Redesigning a minibinder for ClpS

The surface this binder covers on ClpS, the ATP-dependent Clp protease adaptor from a Bacteroidota bacterium, is mainly a helix and the strand beside it. The helix offers glutamines, tyrosines and an isoleucine, while the strand is rich in lysines. The 85-residue minibinder lies across this surface with two helices and a loop.

Target sequence: MNADYINNPKMDEASSKRGGLNKFLILHNDDFHTFDYVVDALVEVCNHDSAQAEQCAYIAHYKGKCDIKKGRFDKLNVMKQELLEKELIVTIE

Starting binder: GLQEVIDELLDEFETAMVDAMDDDADPKTKEFGKASTAFFLLFMEKAMSGKLDEKLAKKMLKALKKAAKNKDAKLLRKELEKFAQ

Computed backbone of the complex, before any changes:
């Protein structure tokens, strides 16, 4: 089972971004930080604009969690570590 | 009930935003995400001011779902203008 990804012949997989390569960075609600603190962290770390960050914070507050970014694990993990340093509750799934 | 409609609205907003935040998203998806977030802000204003009843929420959900079908940011912005009055 040595399907070499590197020469993905159709390259359609790269252009389509199919498969389980995409992960989700998930913000979980916490009752400790202010709304503005969470918004500022998302703007700084995830490059959300302030409106998008407000949307994430509200959804996480209302539903308990919110997907805040989608992408490859290595990219998401950098953001996750930065958000953890800011004491936010985040996971990658 | 109103709560179930709000839950559906939030699901639609979350999907549009997350799809747009994918670095590889095409421009149409990114523009729809921006429009959806603007629509979310109007939804929040209505909810916080006590102006969001089930009838209005259903109209907003229908508009959001219709625009989301083809990631039609222009349609959603037109709907936003109508609801903002």
């Amino acid at each position: 089972m040595n399907a070499d990804y590197i020469n993905n012949p159709k390259m359609d997989e790269a252009s389509s971004k199919r498969g389980g390569l995409n992960k989700f960075l998930i913000l979980h609600n916490d009752d400790f930080h202010t709304f503005d603190y969470v918004v500022d962290a998302l703007v700084e770390v995830c490059n959300h604009d302030s409106a998008q960050a407000e949307q994430c914070a509200y959804i996480a507050h209302y539903k308990g969690k919110c997907d805040i970014k989608k992408g490859r694990f290595d990219k998401l993990n950098v953001m996750k570590q930065e958000l953890l340093e800011k004491e936010l509750i985040v996971t990658i799934e | 009930g109103l709560q179930e409609v709000i839950d559906e609205l939030l699901d639609e907003f979350e999907t549009a935003m997350v799809d747009a935040m994918d670095d590889d998203a095409d421009p149409k998806t990114k523009e729809f995400g921006k429009a959806s977030t603007a629509f979310f802000l109007l939804f929040m204003e209505k909810a916080m001011s006590g102006k969001l009843d089930e009838k209005l929420a259903k109209k907003m959900l229908k508009a959001l779902k219709k625009a989301a079908k083809n990631k039609d940011a222009k349609l959603l912005r037109k709907e936003l203008e109508k609801f903002a009055q």

All structures and binding outcomes here come from computation, and none has been measured. Each design is compared with the baseline, the best design so far, which at first is the starting binder. Target residues are always identified as such; all others belong to the binder.

Design 1. What happens with V18I, D23S and L41I? Prediction: The design ranks lower. In helix 1, V18 rests against target F24, D67 and K70, whereas isoleucine keeps only the aspartate contact. Serine in the loop gives up the salt bridge to target K75, and D19 loses its bridge to target K70. Position 41 stays marginal, so the cost may lie near those lysines.

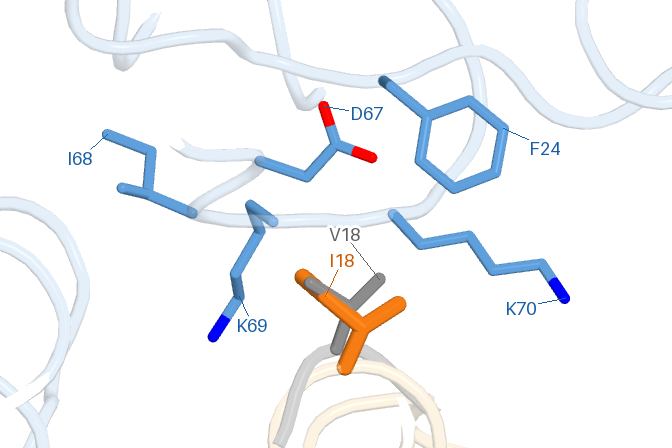
V18I beside target F24, D67 and K70, with the old side chain gray, the new one orange and target residues blue. Each close-up shows one of several predicted models, with close polar atoms joined by dashes; a bond that most other predictions lack is treated as absent in the text.

Design 2. How do E14S and D23P fare? Prediction: This is a poorer predicted binder. E14, in helix 1, lies against target I59 and C66, pairs with target K63 and hydrogen-bonds to the backbone of target D67, despite their like charges. Serine hardly reaches the surface, and proline cannot bridge to target K75. Either loss could matter.

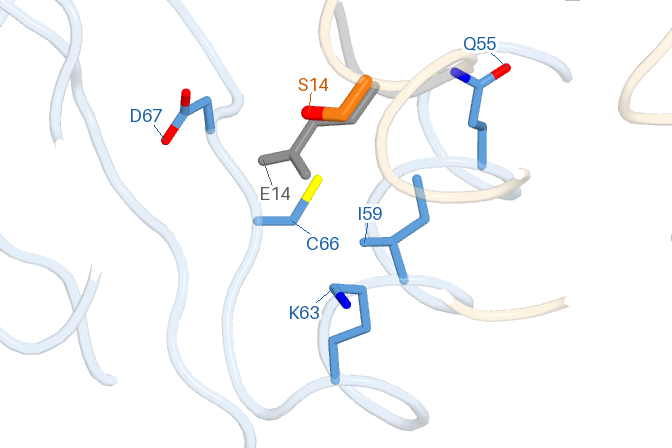
E14S with target I59, K63, C66 and D67.

Design 3. What follows from D7L, L10Y and E14K, all in helix 1? Prediction: The rank is about unchanged, and the baseline stays. L7 drops a hydrogen bond to target Y62, Y10 trades target Y58 and Y62 for I59, and positions 11 and 14 lose their salt bridges to target K63. New contacts may compensate: M17 reaches target I59 and C66, and M21 reaches target I68.

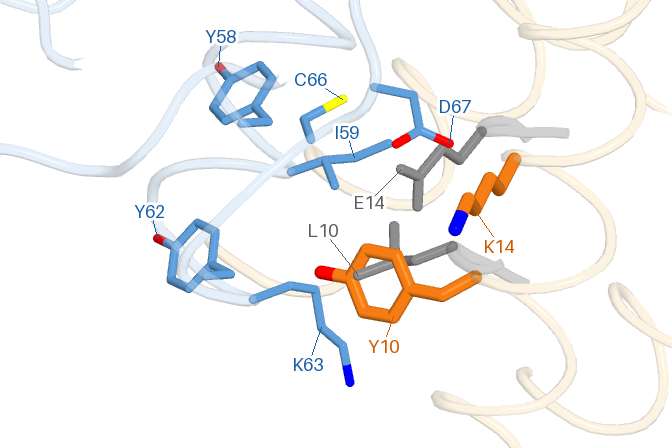
E14K and L10Y among target Y58, I59, Y62, K63 and D67.

Design 4. What do D22N and T37V do? Prediction: The pair is computed to be unfavorable. In helix 2, valine preserves threonine's contacts with target A51 and Q52 but lacks the hydroxyl that bonds to target Q55. The F13 backbone also loses its bond to that glutamine, and N22 loosens the loop's contact with target K70. These polar changes plausibly explain the drop.

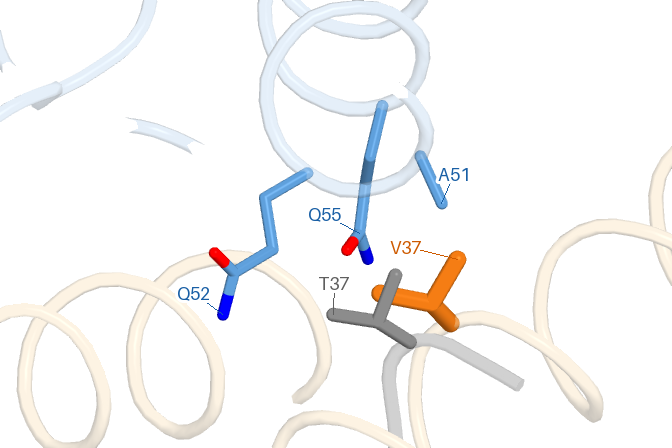
T37V next to target A51, Q52 and Q55.

Design 5. Where do D11R, M21Y and D22N place the design? Prediction: It ranks far lower. Tyrosine keeps methionine's contact with target H48 and adds hydrogen bonds to target Q52 and the target D49 backbone. However, arginine removes a salt bridge to target K63, which it may repel, and N22 only grazes target K70. Extra hydrogen bonds do not guarantee a net gain.

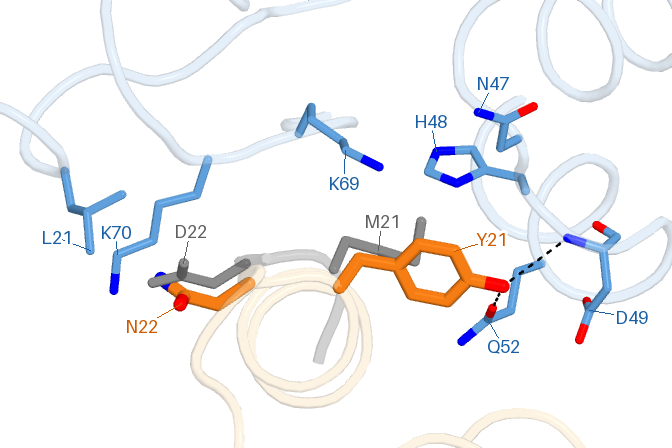
M21Y and D22N near target H48, D49, Q52 and K70.

Design 6. What comes of E14W and V18Y? Prediction: The design is predicted to bind much worse. Of the glutamate's partners, tryptophan retains only target I59. Tyrosine still meets target F24 and D67, but target K70 parts from both position 18 and D19. The rings may be too bulky to sit along the strand.

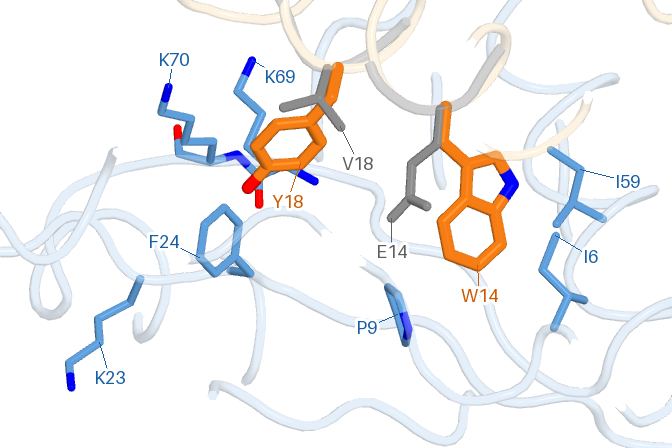
E14W and V18Y with target F24, I59 and K70, the old binder laid onto the new pose.

Design 7. How about D22K, D24R and F40M? Prediction: The set is computed to be strongly unfavorable. Methionine keeps the ring's contacts with target Q55 and Y58 and adds target I59. In the loop, K22 only brushes target K70 and position 24 remains unengaged. D19 and D23 lose their bridges to target K70 and K75, suggesting that the lysines repel the added positive charge.

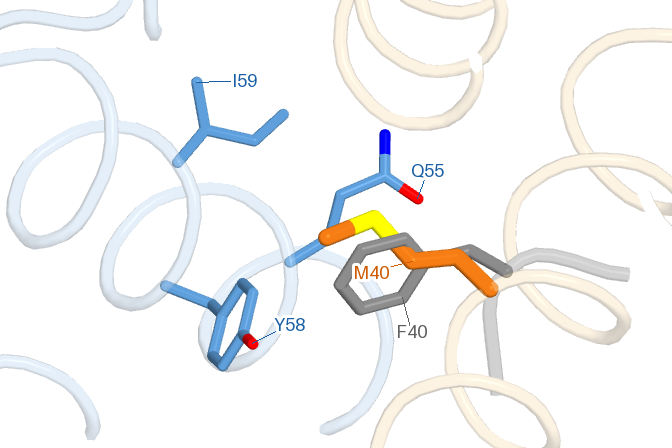
F40M against target Q55, Y58 and I59.

Design 8. What is the effect of E12V and A47L? Prediction: This is a better predicted binder and becomes the baseline. Position 12 makes no lasting contact before or after, while leucine in helix 2 just reaches target Y62, which alanine does not. M17 also gains target Q52. These small changes do not clearly explain the improvement.

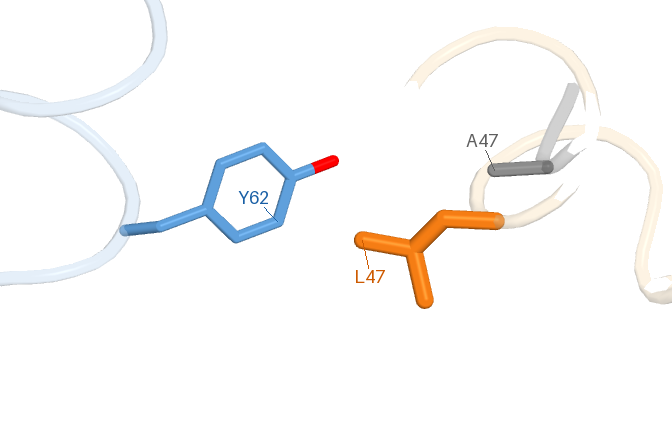
A47L near target Y62.

Design 9. How does the design respond to M17Y and F40V? Prediction: It is predicted to bind far worse. Tyrosine in helix 1 keeps target Q52, Q55 and C56, adds target I68 and hydrogen-bonds to target H48. Valine in helix 2 holds target Q55 but loses target Y58 and I59. Lost hydrophobic cover at 40, crowding at 17, or both could be responsible.

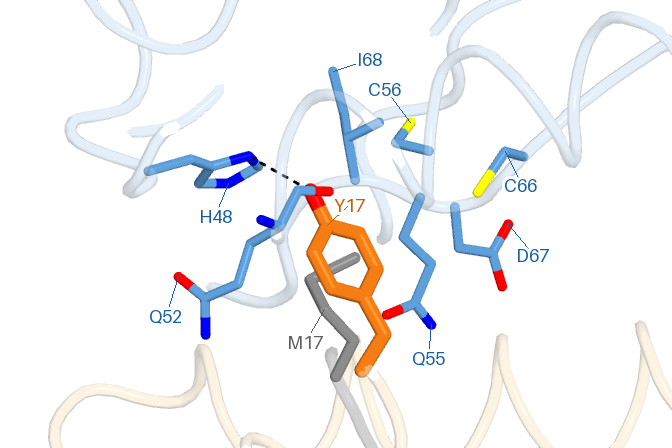
M17Y among target H48, Q52, Q55, C56 and I68.

Design 10. What about E14D with M17L? Prediction: The combination ranks lower. Leucine meets the same partners as methionine, target Q52, Q55 and C56. Aspartate touches target I59 but loses the bridge to target K63 and the bond to the target D67 backbone. Its charge is unchanged, so its shorter reach is the likelier problem.

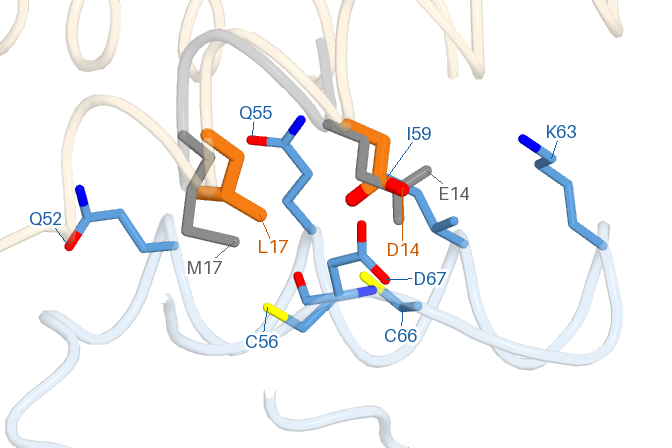
M17L and E14D with target Q52, Q55, C56, K63 and D67.

Design 11. What do E14Q and S36Y bring? Prediction: The result is a much poorer predicted binder. Tyrosine in helix 2 turns a faint contact with target Q55 into a firm one. Neutral glutamine cannot form the salt bridge to target K63, and its hydrogen bond shifts along the target backbone from D67 to K65. That rearrangement may outweigh any gain at 36.

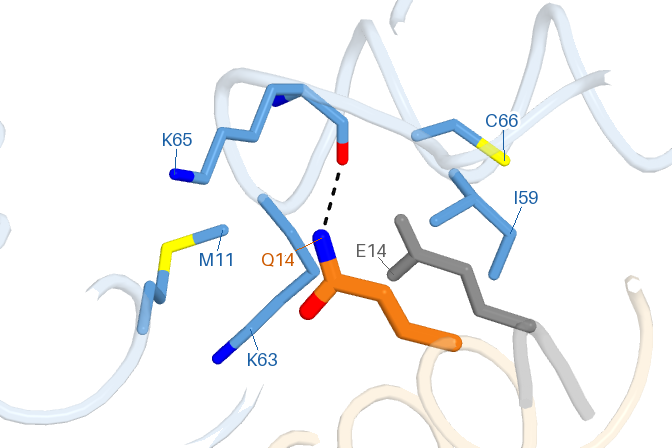
E14Q with target I59, K63, K65 and C66, the old binder laid onto the new pose.

Design 12. How do T15E, M17L and S49T turn out? Prediction: The design ranks higher, and all three mutations join the baseline. Positions 15 and 49 stay off the interface. L17 keeps target Q52, Q55 and C56, while neighboring M21 gains target Q52 and C56. Leucine may leave it room to settle, though no single mutation can be credited.

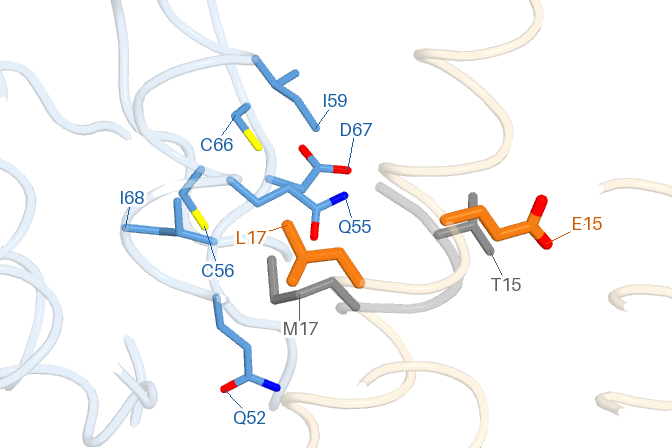
M17L and T15E with target Q52, Q55, C56 and I68.

Design 13. What happens with L10Q and D11Y? Prediction: They are computed to be highly unfavorable. In the baseline, L10 leans against target K63 while D11 pairs with its charge. Glutamine scarcely reaches the lysine, tyrosine finds no stable partner, and E14 loses its bond to the target D67 backbone. This stretch of helix 1 appears less well seated.

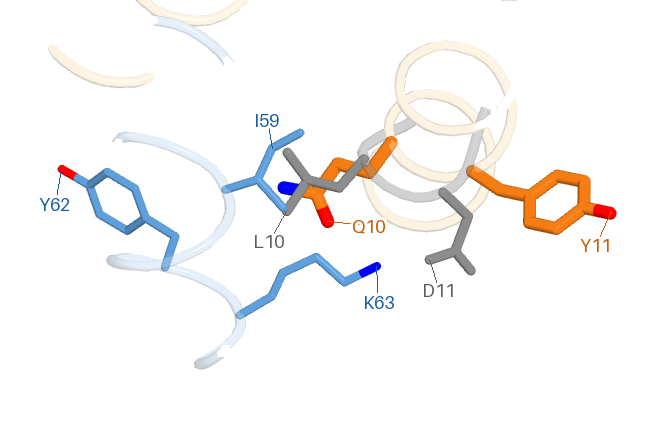
L10Q and D11Y beside target I59, Y62 and K63.

Design 14. Where do D11N, E14T and F40W lead? Prediction: The design ranks far lower. Tryptophan covers target Q55, Y58 and I59, as phenylalanine does. N11 and T14 give up the salt bridges to target K63, and threonine merely skims target I59. Removing the acids with little in return is a plausible cause.

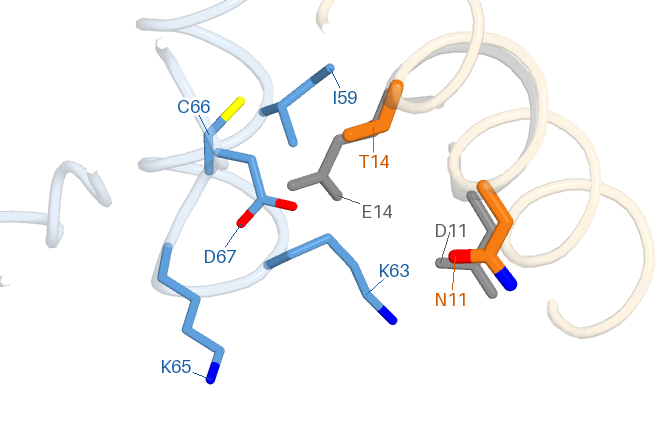
E14T and D11N with target I59, K63, C66 and D67.

Design 15. How does E14Q fare alongside A20T? Prediction: This design is predicted to bind much worse. Threonine in helix 1 hydrogen-bonds to target Q52, which alanine only grazes. Glutamine still lies against target I59, C66 and D67 and bonds to the aspartate, but the bridge to target K63 disappears, as does the M21 backbone bond to target K69. Similar shape seems insufficient to replace the charge here.

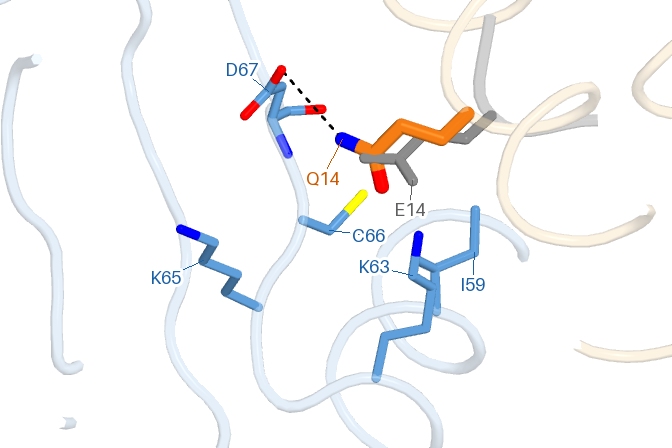
E14Q among target I59, K63, C66 and D67.

Design 16. What results from V18R and M48I? Prediction: It is a far poorer predicted binder. Isoleucine preserves the helix 2 contact with target Y58. Arginine keeps target F24 and forms a salt bridge with target D67, but leaves target K69, and D19 separates from target K70. A long, positive side chain may fit badly beside these lysines.

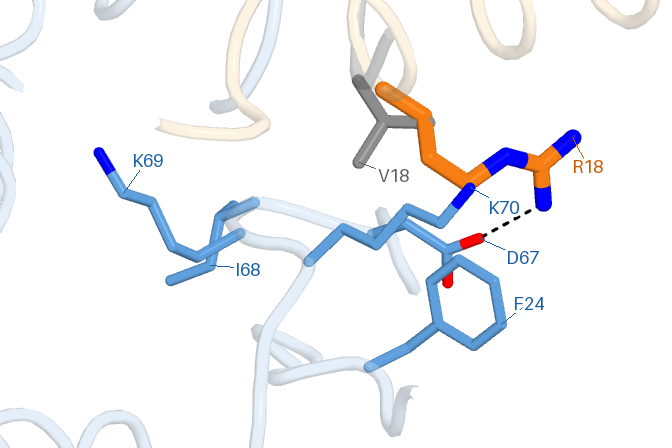
V18R near target F24, D67, K69 and K70.

Design 17. What do L41M and M48K do in helix 2? Prediction: The pair is computed to be favorable and enters the baseline. Leucine touches target Y58, whereas methionine at 41 lies along target A51, E54 and Q55. Lysine at 48 replaces a nonpolar contact with target Y58 by a hydrogen bond. The flexible packing, the new bond or both may help.

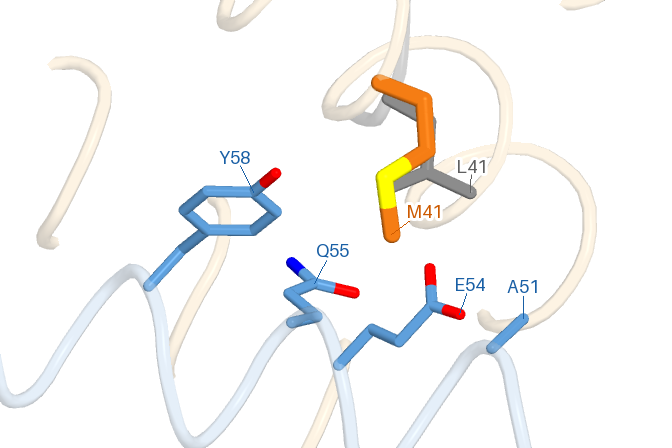
L41M with target A51, E54, Q55 and Y58.

Design 18. How do A20G, M21L and F40Y compare? Prediction: Together they rank much lower. Glycine loses a faint contact with target Q52 and generally destabilizes helices. Leucine keeps target H48 and Q52 but misses target C56 and I68, and tyrosine loses target I59. Thinner hydrophobic packing from both helices may account for the fall.

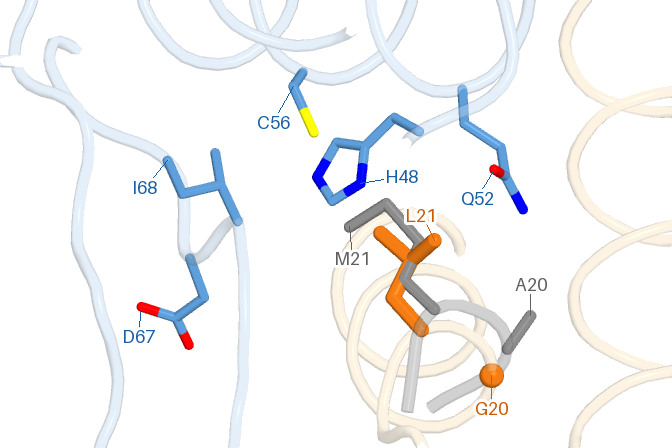
M21L and A20G beside target H48, Q52, C56 and I68.

Design 19. What follows from E14Y and L17S? Prediction: The design is predicted to bind far worse. Tyrosine keeps target I59 and C66 and hydrogen-bonds to target D67, but forfeits the bridge to target K63. Serine leaves target Q52 and C56 and hardly meets target Q55, probably opening a gap. D19 also loses its bridge to target K70.

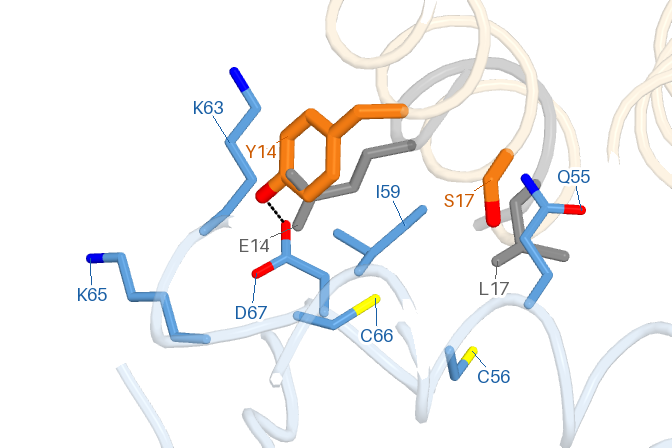
E14Y and L17S with target Q55, C56, I59, K63 and D67.

The best design overall is design 17, which ranks far higher than the start and has a confidently predicted interface. It carries E12V, T15E, M17L, L41M, A47L, M48K and S49T.

Final binder: GLQEVIDELLDVFEEALVDAMDDDADPKTKEFGKASTAFFMLFMEKLKTGKLDEKLAKKMLKALKKAAKNKDAKLLRKELEKFAQ

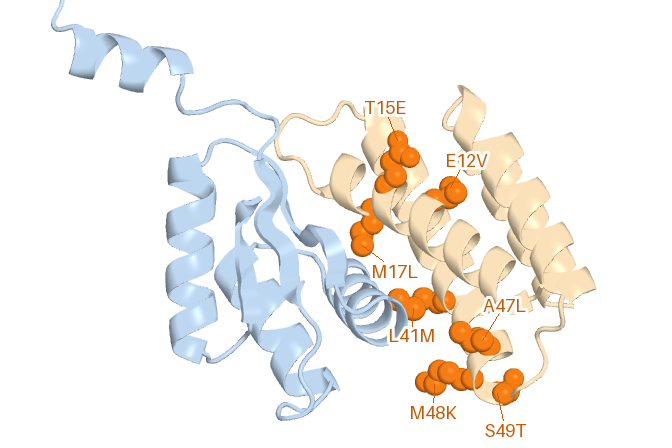
The final complex, with the target pale blue, the binder pale orange and side chains that differ from the start as orange spheres.

The predictions favor acids facing the target's lysines: D11 and E14 at target K63, D19 at target K70, and D23 at target K69 and K75. Glutamate seems to suit position 14 through both reach and charge. Every design that replaces it ranks lower except the one combining E14K with D7L and L10Y, so a different arrangement can apparently compensate.

They also favor fitted nonpolar side chains: leucine at 17 and methionine at 21 around target C56, compact valine at 18 by target F24, and phenylalanine at 40 over target Y58 and I59. Along helix 2, the preferred design has a hydroxyl at 37 and methionine at 41 beside target Q55, nonpolar M44 and L47 against target Y62, and a hydrogen-bond donor at 48 for target Y58.

The predictions disfavor designs that add positive charge to the loop, enlarge position 18, put serine at 17 or valine at 40, or gain hydrogen bonds at the expense of salt bridges. Because every design combines mutations, these preferences for individual positions remain inferences.